# Substitutions in a minibinder against endoribonuclease YbeY

The target was endoribonuclease YbeY from Candidatus Moranbacteria.

Target sequence: MDIEIVGKTKKRIAGSFIEKIIKKTLAVSGKKVAGFSVSVVFADKGKILEINQKYRKINKATDILSFNYSSGYNKKKIEGELFLCPEVIEKSAKDQEVSFQKELAFVLSHGILHLLGFRHGKKMYKLQDNVCEILNPKS

Starting binder sequence: MKKYKLEVALKPLDGGEPELVSQFYVLEEDAEDAIEYYRSRGRIVIEISPEPIEMTEEEYRKFQLS

Structure prediction before any mutation:
């Protein structure tokens, strides 16, 4: 498992917590992978807006963008890049009255499930909710 | 196959106008589940008219994420 964390953010985010979210997401997914290589890139609102416009033609900031680089010939080897916007995540957490850590887990697990081949749907959403509950300090 | 663009927003606690949090594309067959999920979590979901896609379902999942 190869997890690279790139970029600066004003919000303090422990790299070990990013790794914990990714590892828990992989565990609850039940996917067996031969290799796992993911880059997590922090981006401010301006930067993630530029990426969103370039690749999706959406001139708006967003919480996450996921890019799946996995080969179709080896579906068990996962490679990808996730752009996270802590500013958007923090605002969303505040508006929902949840911790930043809980919202980060919600957002990041979503991106990881996409890399693992899950599409939007009930199965994906249940797994996403499980990761957030496991990482909830009230347990 | 068709895709929907979904825009997800939250209403600020201070009572201001809803603010966009996320935008993504979903396949036509997944749209109802996606809308239901985000709305059940208190989000405002705006769906945009569906349009044809020119890639396989697998390719779409790989390159239309978030």
């Amino acid at each position: 498992m190869d997890i690279e964390i790139v970029g600066k953010t004003k919000k303090r985010i422990a790299g070990s917590f990013i790794e914990k979210i990714i590892k828990k997401t992989l565990a609850v997914s039940g996917k067996k992978v031969a290799g796992f290589s993911v880059s997590v890139v922090f981006a401010d609102k301006g930067k993630i807006l530029e990426i969103n416009q370039k690749y999706r033609k959406i001139n708006k900031a967003t919480d996450i963008l996921s890019f799946n680089y996995s080969s179709g010939y080896n579906k068990k080897k996962i490679e990808g890049e996730l752009f996270l916007c802590p500013e958007v995540i923090e605002k969303s957490a505040k508006d929902q009255e949840v911790s930043f850590q809980k919202e980060l887990a919600f957002v990041l697990s979503h991106g990881i499930l996409h890399l693992l081949g899950f599409r939007h749907g009930k199965k994906m959403y249940k797994l996403q909710d499980n990761v957030c509950e496991i990482l909830n300090p009230k347990s | 196959m068709k895709k929907y663009k979904l825009e997800v927003a939250l209403k600020p606690l201070d009572g201001g106008e809803p603010e966009l949090v996320s935008q993504f594309y979903v396949l036509e067959e997944d749209a109802e589940d996606a809308i239901e999920y985000y709305r059940s979590r208190g989000r405002i979901v705006i769906e945009i008219s569906p349009e044809p896609i020119e890639m396989t379902e697998e390719e779409y999942r790989k390159f239309q994420l978030s």

Every structure and binding outcome here is a prediction from a modeled interface, and none was measured.

1. Against the parent sequence, initially the starting binder, L13→E/D30→N was predicted to leave binding about the same. Binder L13 had rested on target D95 and E97, but glutamate found no stable partner, as one might expect beside acidic residues. In the binder's first helix, D30→N traded a salt bridge with target R119 for a hydrogen bond to the H120 backbone and contact with G121. A loss and a gain may have cancelled. Neither substitution was kept.

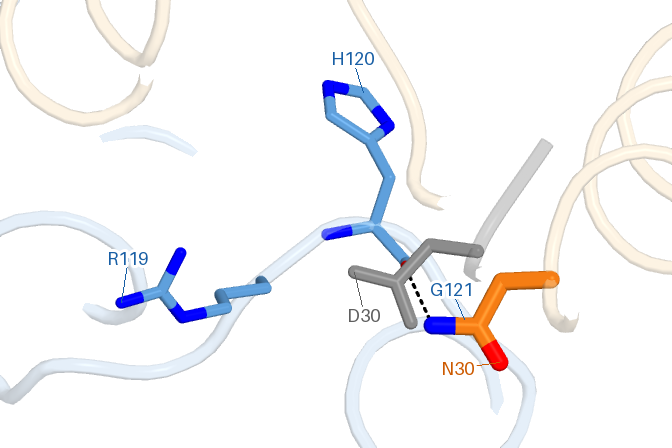
D30→N near target R119, H120 and G121, with the old side chain gray, the new one orange and target residues blue. These views use one predicted model apiece and draw its polar contacts as dashes; a bond that most other predictions lack is treated as absent in the text.

2. For this binder, D33→F/Y38→R greatly hindered predicted binding. Both positions lay in the first helix, where D33 had leaned on target K122 and Y38 on target Y125. The mutant could not be placed reliably, so its contacts were unknown. Putting a charge in place of ring-to-ring packing was a plausible cost, though the phenylalanine may have contributed.

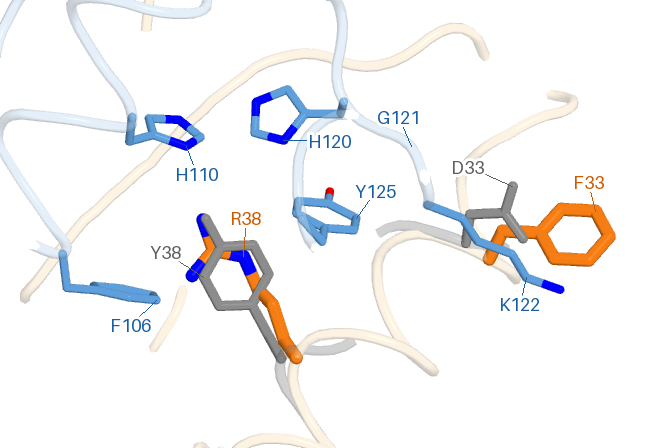
D33→F/Y38→R laid onto the earlier design's pose, near target F106, H120, K122 and Y125.

3. Introducing K5→L/S66→A left the binder's computed affinity essentially unchanged. On the first strand, leucine lay against target I58 as lysine had, suggesting that this contact did not need a charge. At the C-terminus, alanine gave up serine's contact with target I64 and only grazed target S66, while nearby binder F63 and Q64 reached target F67 and H114. These shifts brought no net benefit, and the parent sequence stayed.

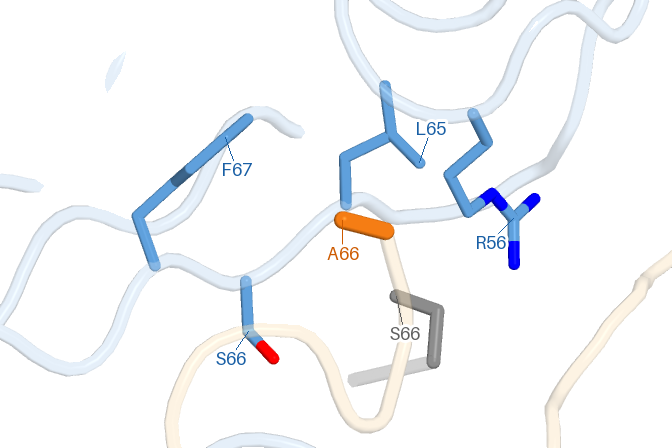
S66→A near target R56, L65, S66 and F67, with the old binder laid onto the new pose.

4. Compared with the parent sequence, L27→E/Y38→V was predicted to make a much poorer binder. L27, on the binder's second strand, had only brushed target R119, whereas Y38 had sat against target Y125. No dependable pose emerged. Together with mutant 2, this hinted that position 38 needed its large ring, although neither mutant changed it alone.

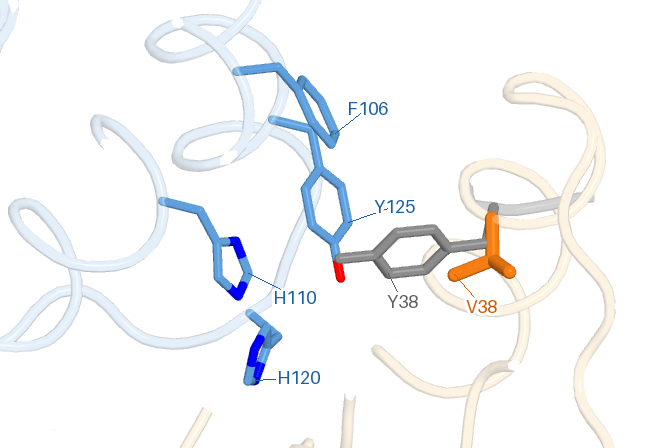
Y38→V with target F106, H110, H120 and Y125.

5. Y37→K/S66→Y hindered binding in the model. Binder Y37 had nestled against target F106, Y125 and D129 and hydrogen-bonded to D129, while the terminal serine had touched target I64. The mutant's placement was too uncertain to read contacts from. Lysine could in principle pair with D129, but would probably replace the aromatic packing poorly, and a bulky terminal residue may also have interfered.

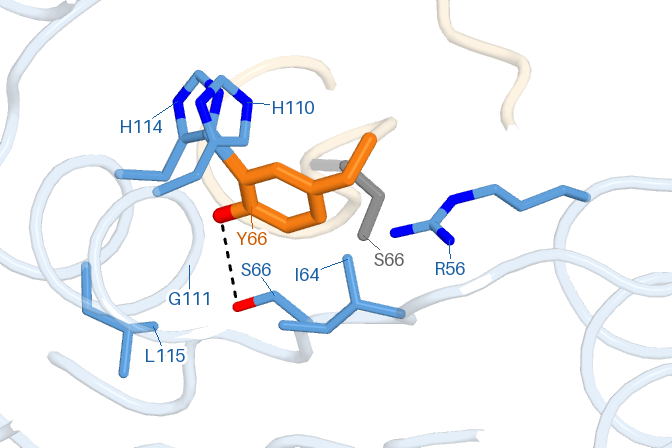
S66→Y with target R56, I64, H110 and H114.

6. Introducing L13→K/Q64→N increased the predicted affinity. The binder's new loop lysine kept leucine's packing against target D95 and E97, and added a salt bridge to E97 and a backbone hydrogen bond to D95. Positive charge appeared to suit this acidic patch, where glutamate had lost contact. In the tail, Q64 had lacked a stable partner and N64 only skimmed target H114 and H120, but binder L65 and S66 gained contacts with target L65 and H110, respectively. Either substitution could have helped, and both entered the parent sequence.

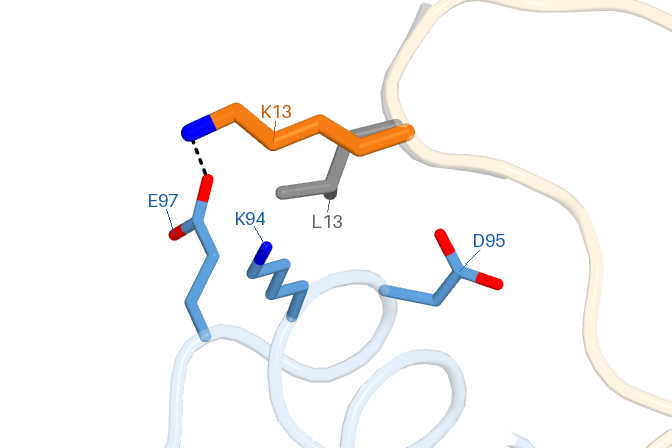
L13→K beside target K94, D95 and E97.

7. Against the new parent sequence, L20→V/D30→N was predicted to give a far better binder. On the second strand, L20 had pressed on target K60, whereas valine made only glancing contact with K60 and A61. Binder N30 retained aspartate's contact with target G121 and hydrogen-bonded to the H120 backbone, plausibly because an amide can donate where a carboxylate cannot. Binder Y38 also reached target F106. Since D30→N had brought no net gain in mutant 1, either L13→E had masked its benefit, or the valine or the new background mattered here. Both substitutions were carried forward.

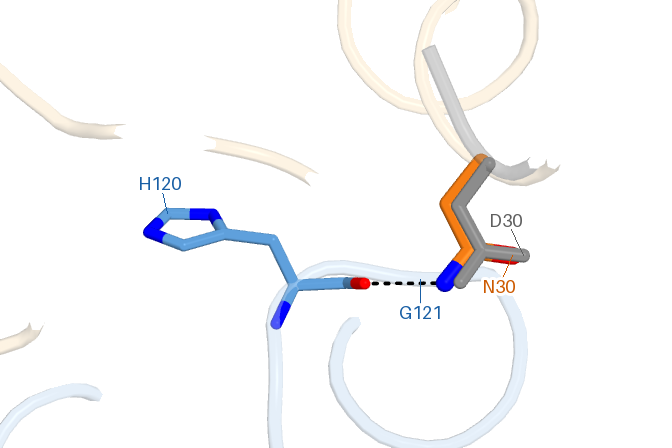
D30→N beside target H120 and G121.

8. For this binder, E7→R/Y37→I severely hindered modeled binding. E7, on the first strand, had formed a salt bridge with target K60, and arginine would set like charges together. Isoleucine lacked both the ring that Y37 had laid against target F106 and Y125 and the hydroxyl suited to D129. With no trustworthy pose for the mutant, both explanations remained inferences.

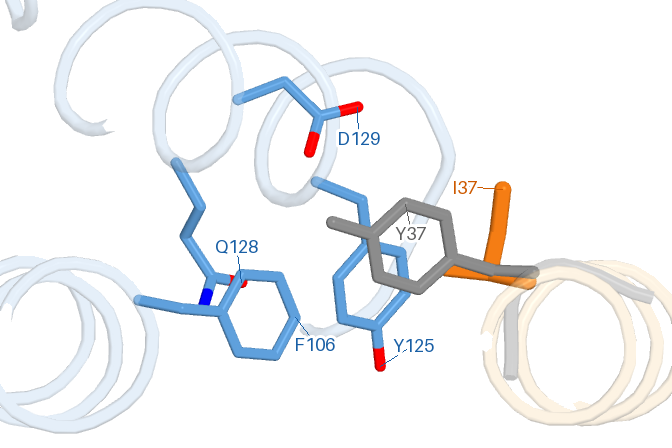
Y37→I with target F106, Y125, Q128 and D129.

9. Introducing K3→F/R43→Y raised the computed affinity. Binder K3, on the first strand, had sat close to the positive target R119, and phenylalanine removed that likely repulsion while making only slight contact. In the loop after the first helix, Y43 gave up arginine's salt bridge with target E103 and contact with F106, but kept a hydrogen bond to Q96 and now lay against it too. The gain could not be divided between the substitutions, and both joined the parent sequence.

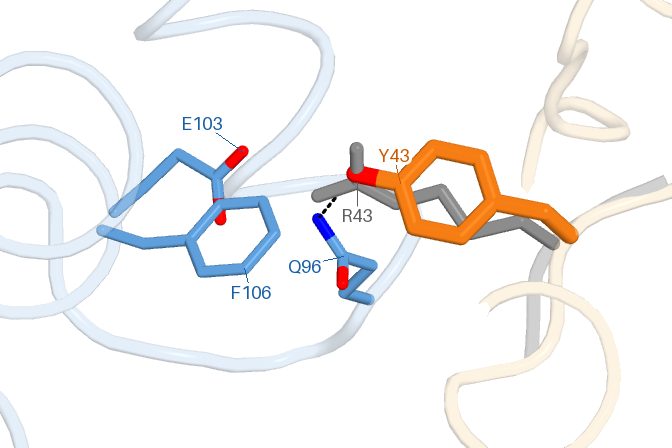
R43→Y with target Q96, E103 and F106.

10. Relative to that parent sequence, S22→V/D33→R was predicted to leave a far poorer binder. Binder D33 had formed a salt bridge with target K122, and S22 had lightly touched target T62 and D63. The mutant settled in a different pose, with R33 against target Y55, F67 and E81, and V22 grazing target S71 and N74. Repulsion between arginine and K122 may have helped dislodge the original arrangement.

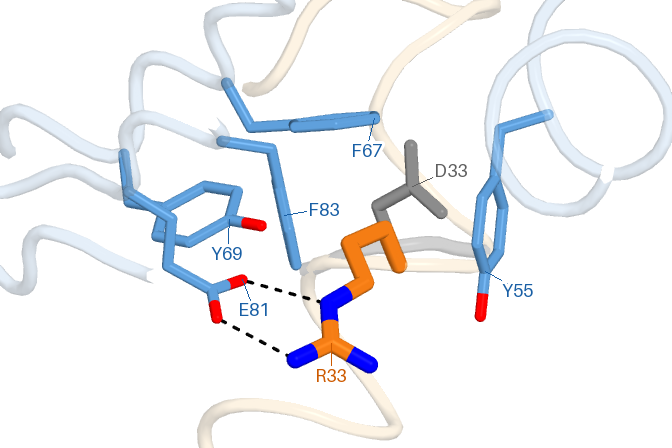
D33→R near target Y55, F67 and E81, with the old binder laid onto the new pose.

11. K11→Y/S22→V hindered predicted binding. Binder K11 had made marginal contact with target D95 from its loop, and tyrosine held none. V22 brushed target T62 and D63 much as serine had, but its neighbor V21 lost its backbone pairing with D63 and met target K60. This suggested a slip of the second strand, though the contacts did not show which substitution caused it.

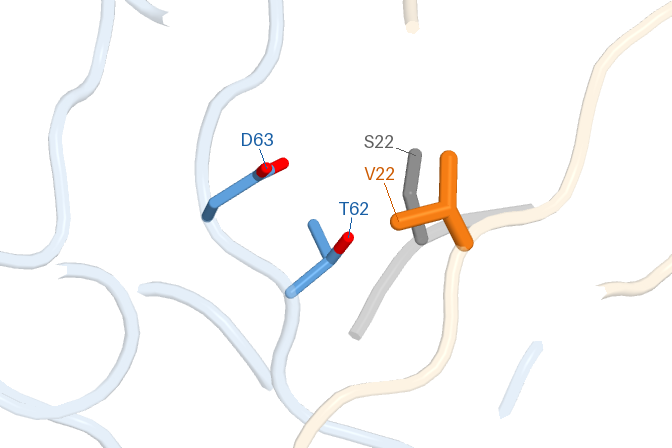
S22→V beside target T62 and D63.

12. Introducing V21→S/Y37→S lowered the expected affinity. Binder V21 had packed against target D63 and paired with its backbone; serine paired with A61 instead, and binder Q23 lost its hydrogen bonds to target N52 and A61. In the helix, S37 still touched target Y125 but no longer reached F106 or D129. The smaller side chains seemed to loosen both regions.

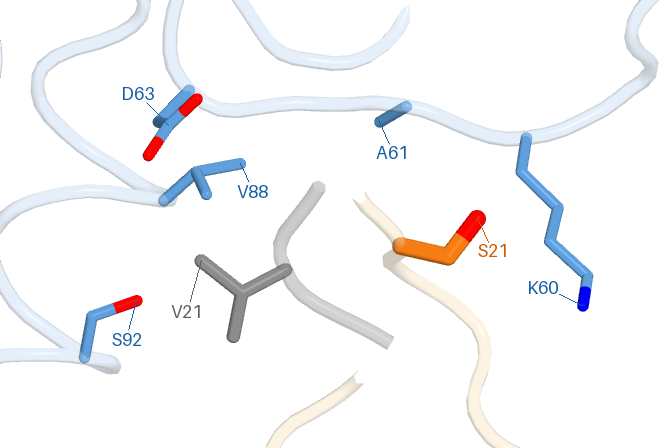
V21→S with target K60, A61, D63, V88 and S92.

13. Against the parent sequence, Q23→G/Y37→W was predicted to produce a much poorer binder. On the second strand, Q23 had hydrogen-bonded to target N52, R56 and the A61 backbone while resting on I58. Glycine preserved only the backbone bond to R56. Binder W37 still covered target F106 and Y125 but lost tyrosine's hydrogen bond to D129. The missing polar contacts were a likely cause, and either site could have dominated.

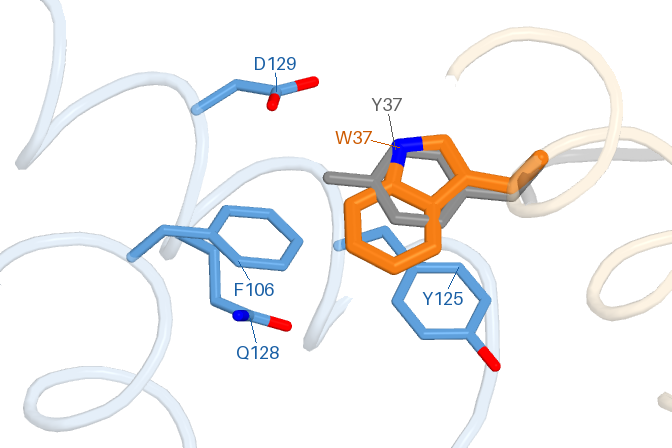
Y37→W with target F106, Y125, Q128 and D129.

14. For this binder, P12→L/E19→D hindered computed binding. E19, on the second strand, had formed a salt bridge with target K91, whereas the shorter aspartate paired with target K45 and bonded to A61 through its backbone. In the preceding loop, leucine lost proline's faint contacts with target K91 and D95, and binder K13 stopped packing against D95 and E97. Conserving the charge at position 19 was apparently insufficient, at least with the proline gone.

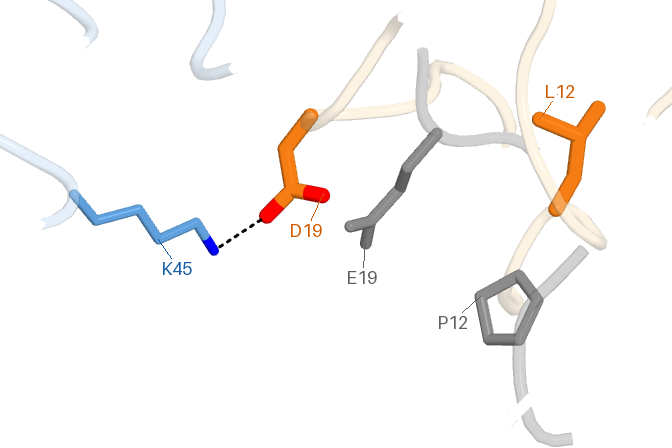
P12→L/E19→D with target K45, the old binder laid onto the new pose.

15. Introducing A34→I/S66→L sharply decreased the predicted affinity. Binder A34 had fitted against target Y125, and the larger isoleucine also met H120 and G121, perhaps crowding the helix. The terminal serine had hydrogen-bonded to target R56 and, through its backbone, to H110, H114 and H120. Leucine instead paired with the backbone of target S66 and lay on F67. Binder Q23 lost hydrogen bonds too, so the disturbance seemed to spread beyond both sites.

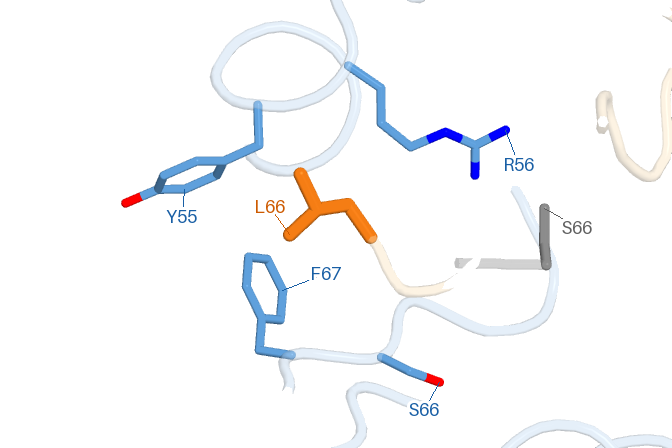
S66→L near target Y55, R56, S66 and F67, with the old binder laid onto the new pose.

16. Compared with the parent sequence, D33→P/R41→L was predicted to leave binding about the same. These first-helix positions lost their salt bridges, D33 with target K122 and R41 with target D129, but proline still touched K122 and leucine kept arginine's contact with F106. Packing may have mattered more than charge here, although the contacts did not explain why a helical proline was tolerated. Neither substitution was kept.

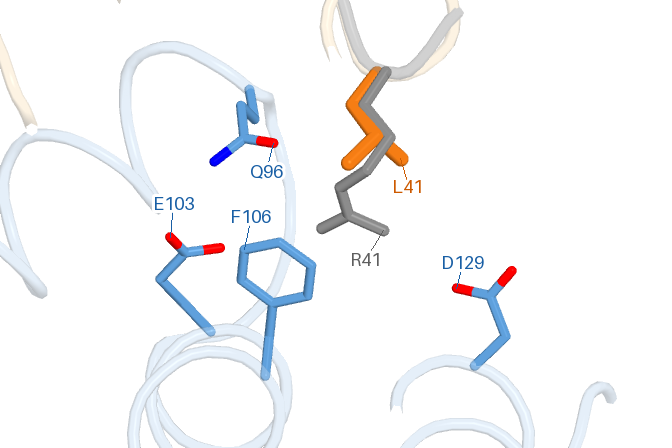
R41→L with target Q96, E103, F106 and D129.

17. V21→K/R41→L hindered modeled binding. Binder L41 again kept target F106 and lacked the bridge to D129, as in the neutral mutant 16, which made lysine the likelier cause. K21 retained a backbone bond to target T62 and reached S92, but lost valine's pairing with D63, while binder Q23 lost hydrogen bonds to target N52, R56 and A61. A long, charged side chain probably seated this strand less well than valine.

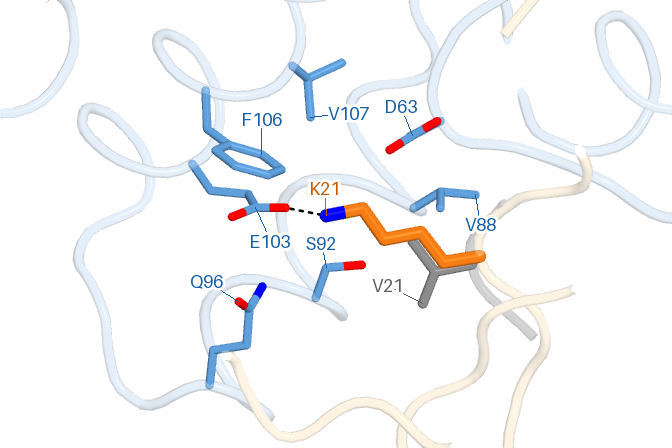
V21→K with target D63, V88, S92, Q96 and E103.

The best design overall was mutant 9, which carried K3→F/L13→K/L20→V/D30→N/R43→Y/Q64→N and was predicted to bind far better than the start.

Final binder sequence: MKFYKLEVALKPKDGGEPEVVSQFYVLEENAEDAIEYYRSRGYIVIEISPEPIEMTEEEYRKFNLS

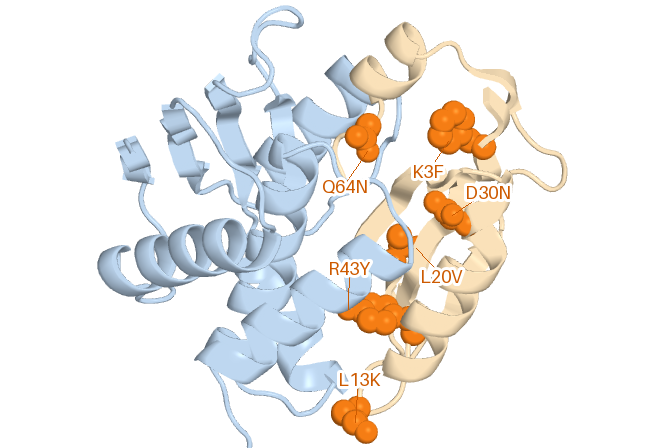
The whole final complex, with the target pale blue, the binder pale orange and side chains that differ from the start as orange spheres.

Against this target, the predictions favored a binder whose second strand stayed paired with the target loop around A61 to D63. That meant a compact valine at binder position 21 and a glutamine at 23 to reach target N52, R56 and A61. In the first helix they favored tyrosines at 37 and 38 against the surface around target Y125, with a small residue at 34 and an amide at 30 for the H120 backbone. Because substitutions came in pairs, each single-position preference was an inference.

Around this core, the favored charges complemented the target's: lysine at binder position 13 for target D95 and E97, glutamates at 7 and 19 for target K60 and K91, and a neutral residue at 3 near target R119. Tyrosine at 43 suited target Q96, and a tail ending in serine suited the target histidines. Positions 33 and 41 tolerated losing their salt bridges with packing retained. The predictions disfavored mutants that replaced binder Y37 or Y38, disturbed positions 21 to 23, set arginine opposite target K60 or K122, or added bulk at binder positions 34 and 66.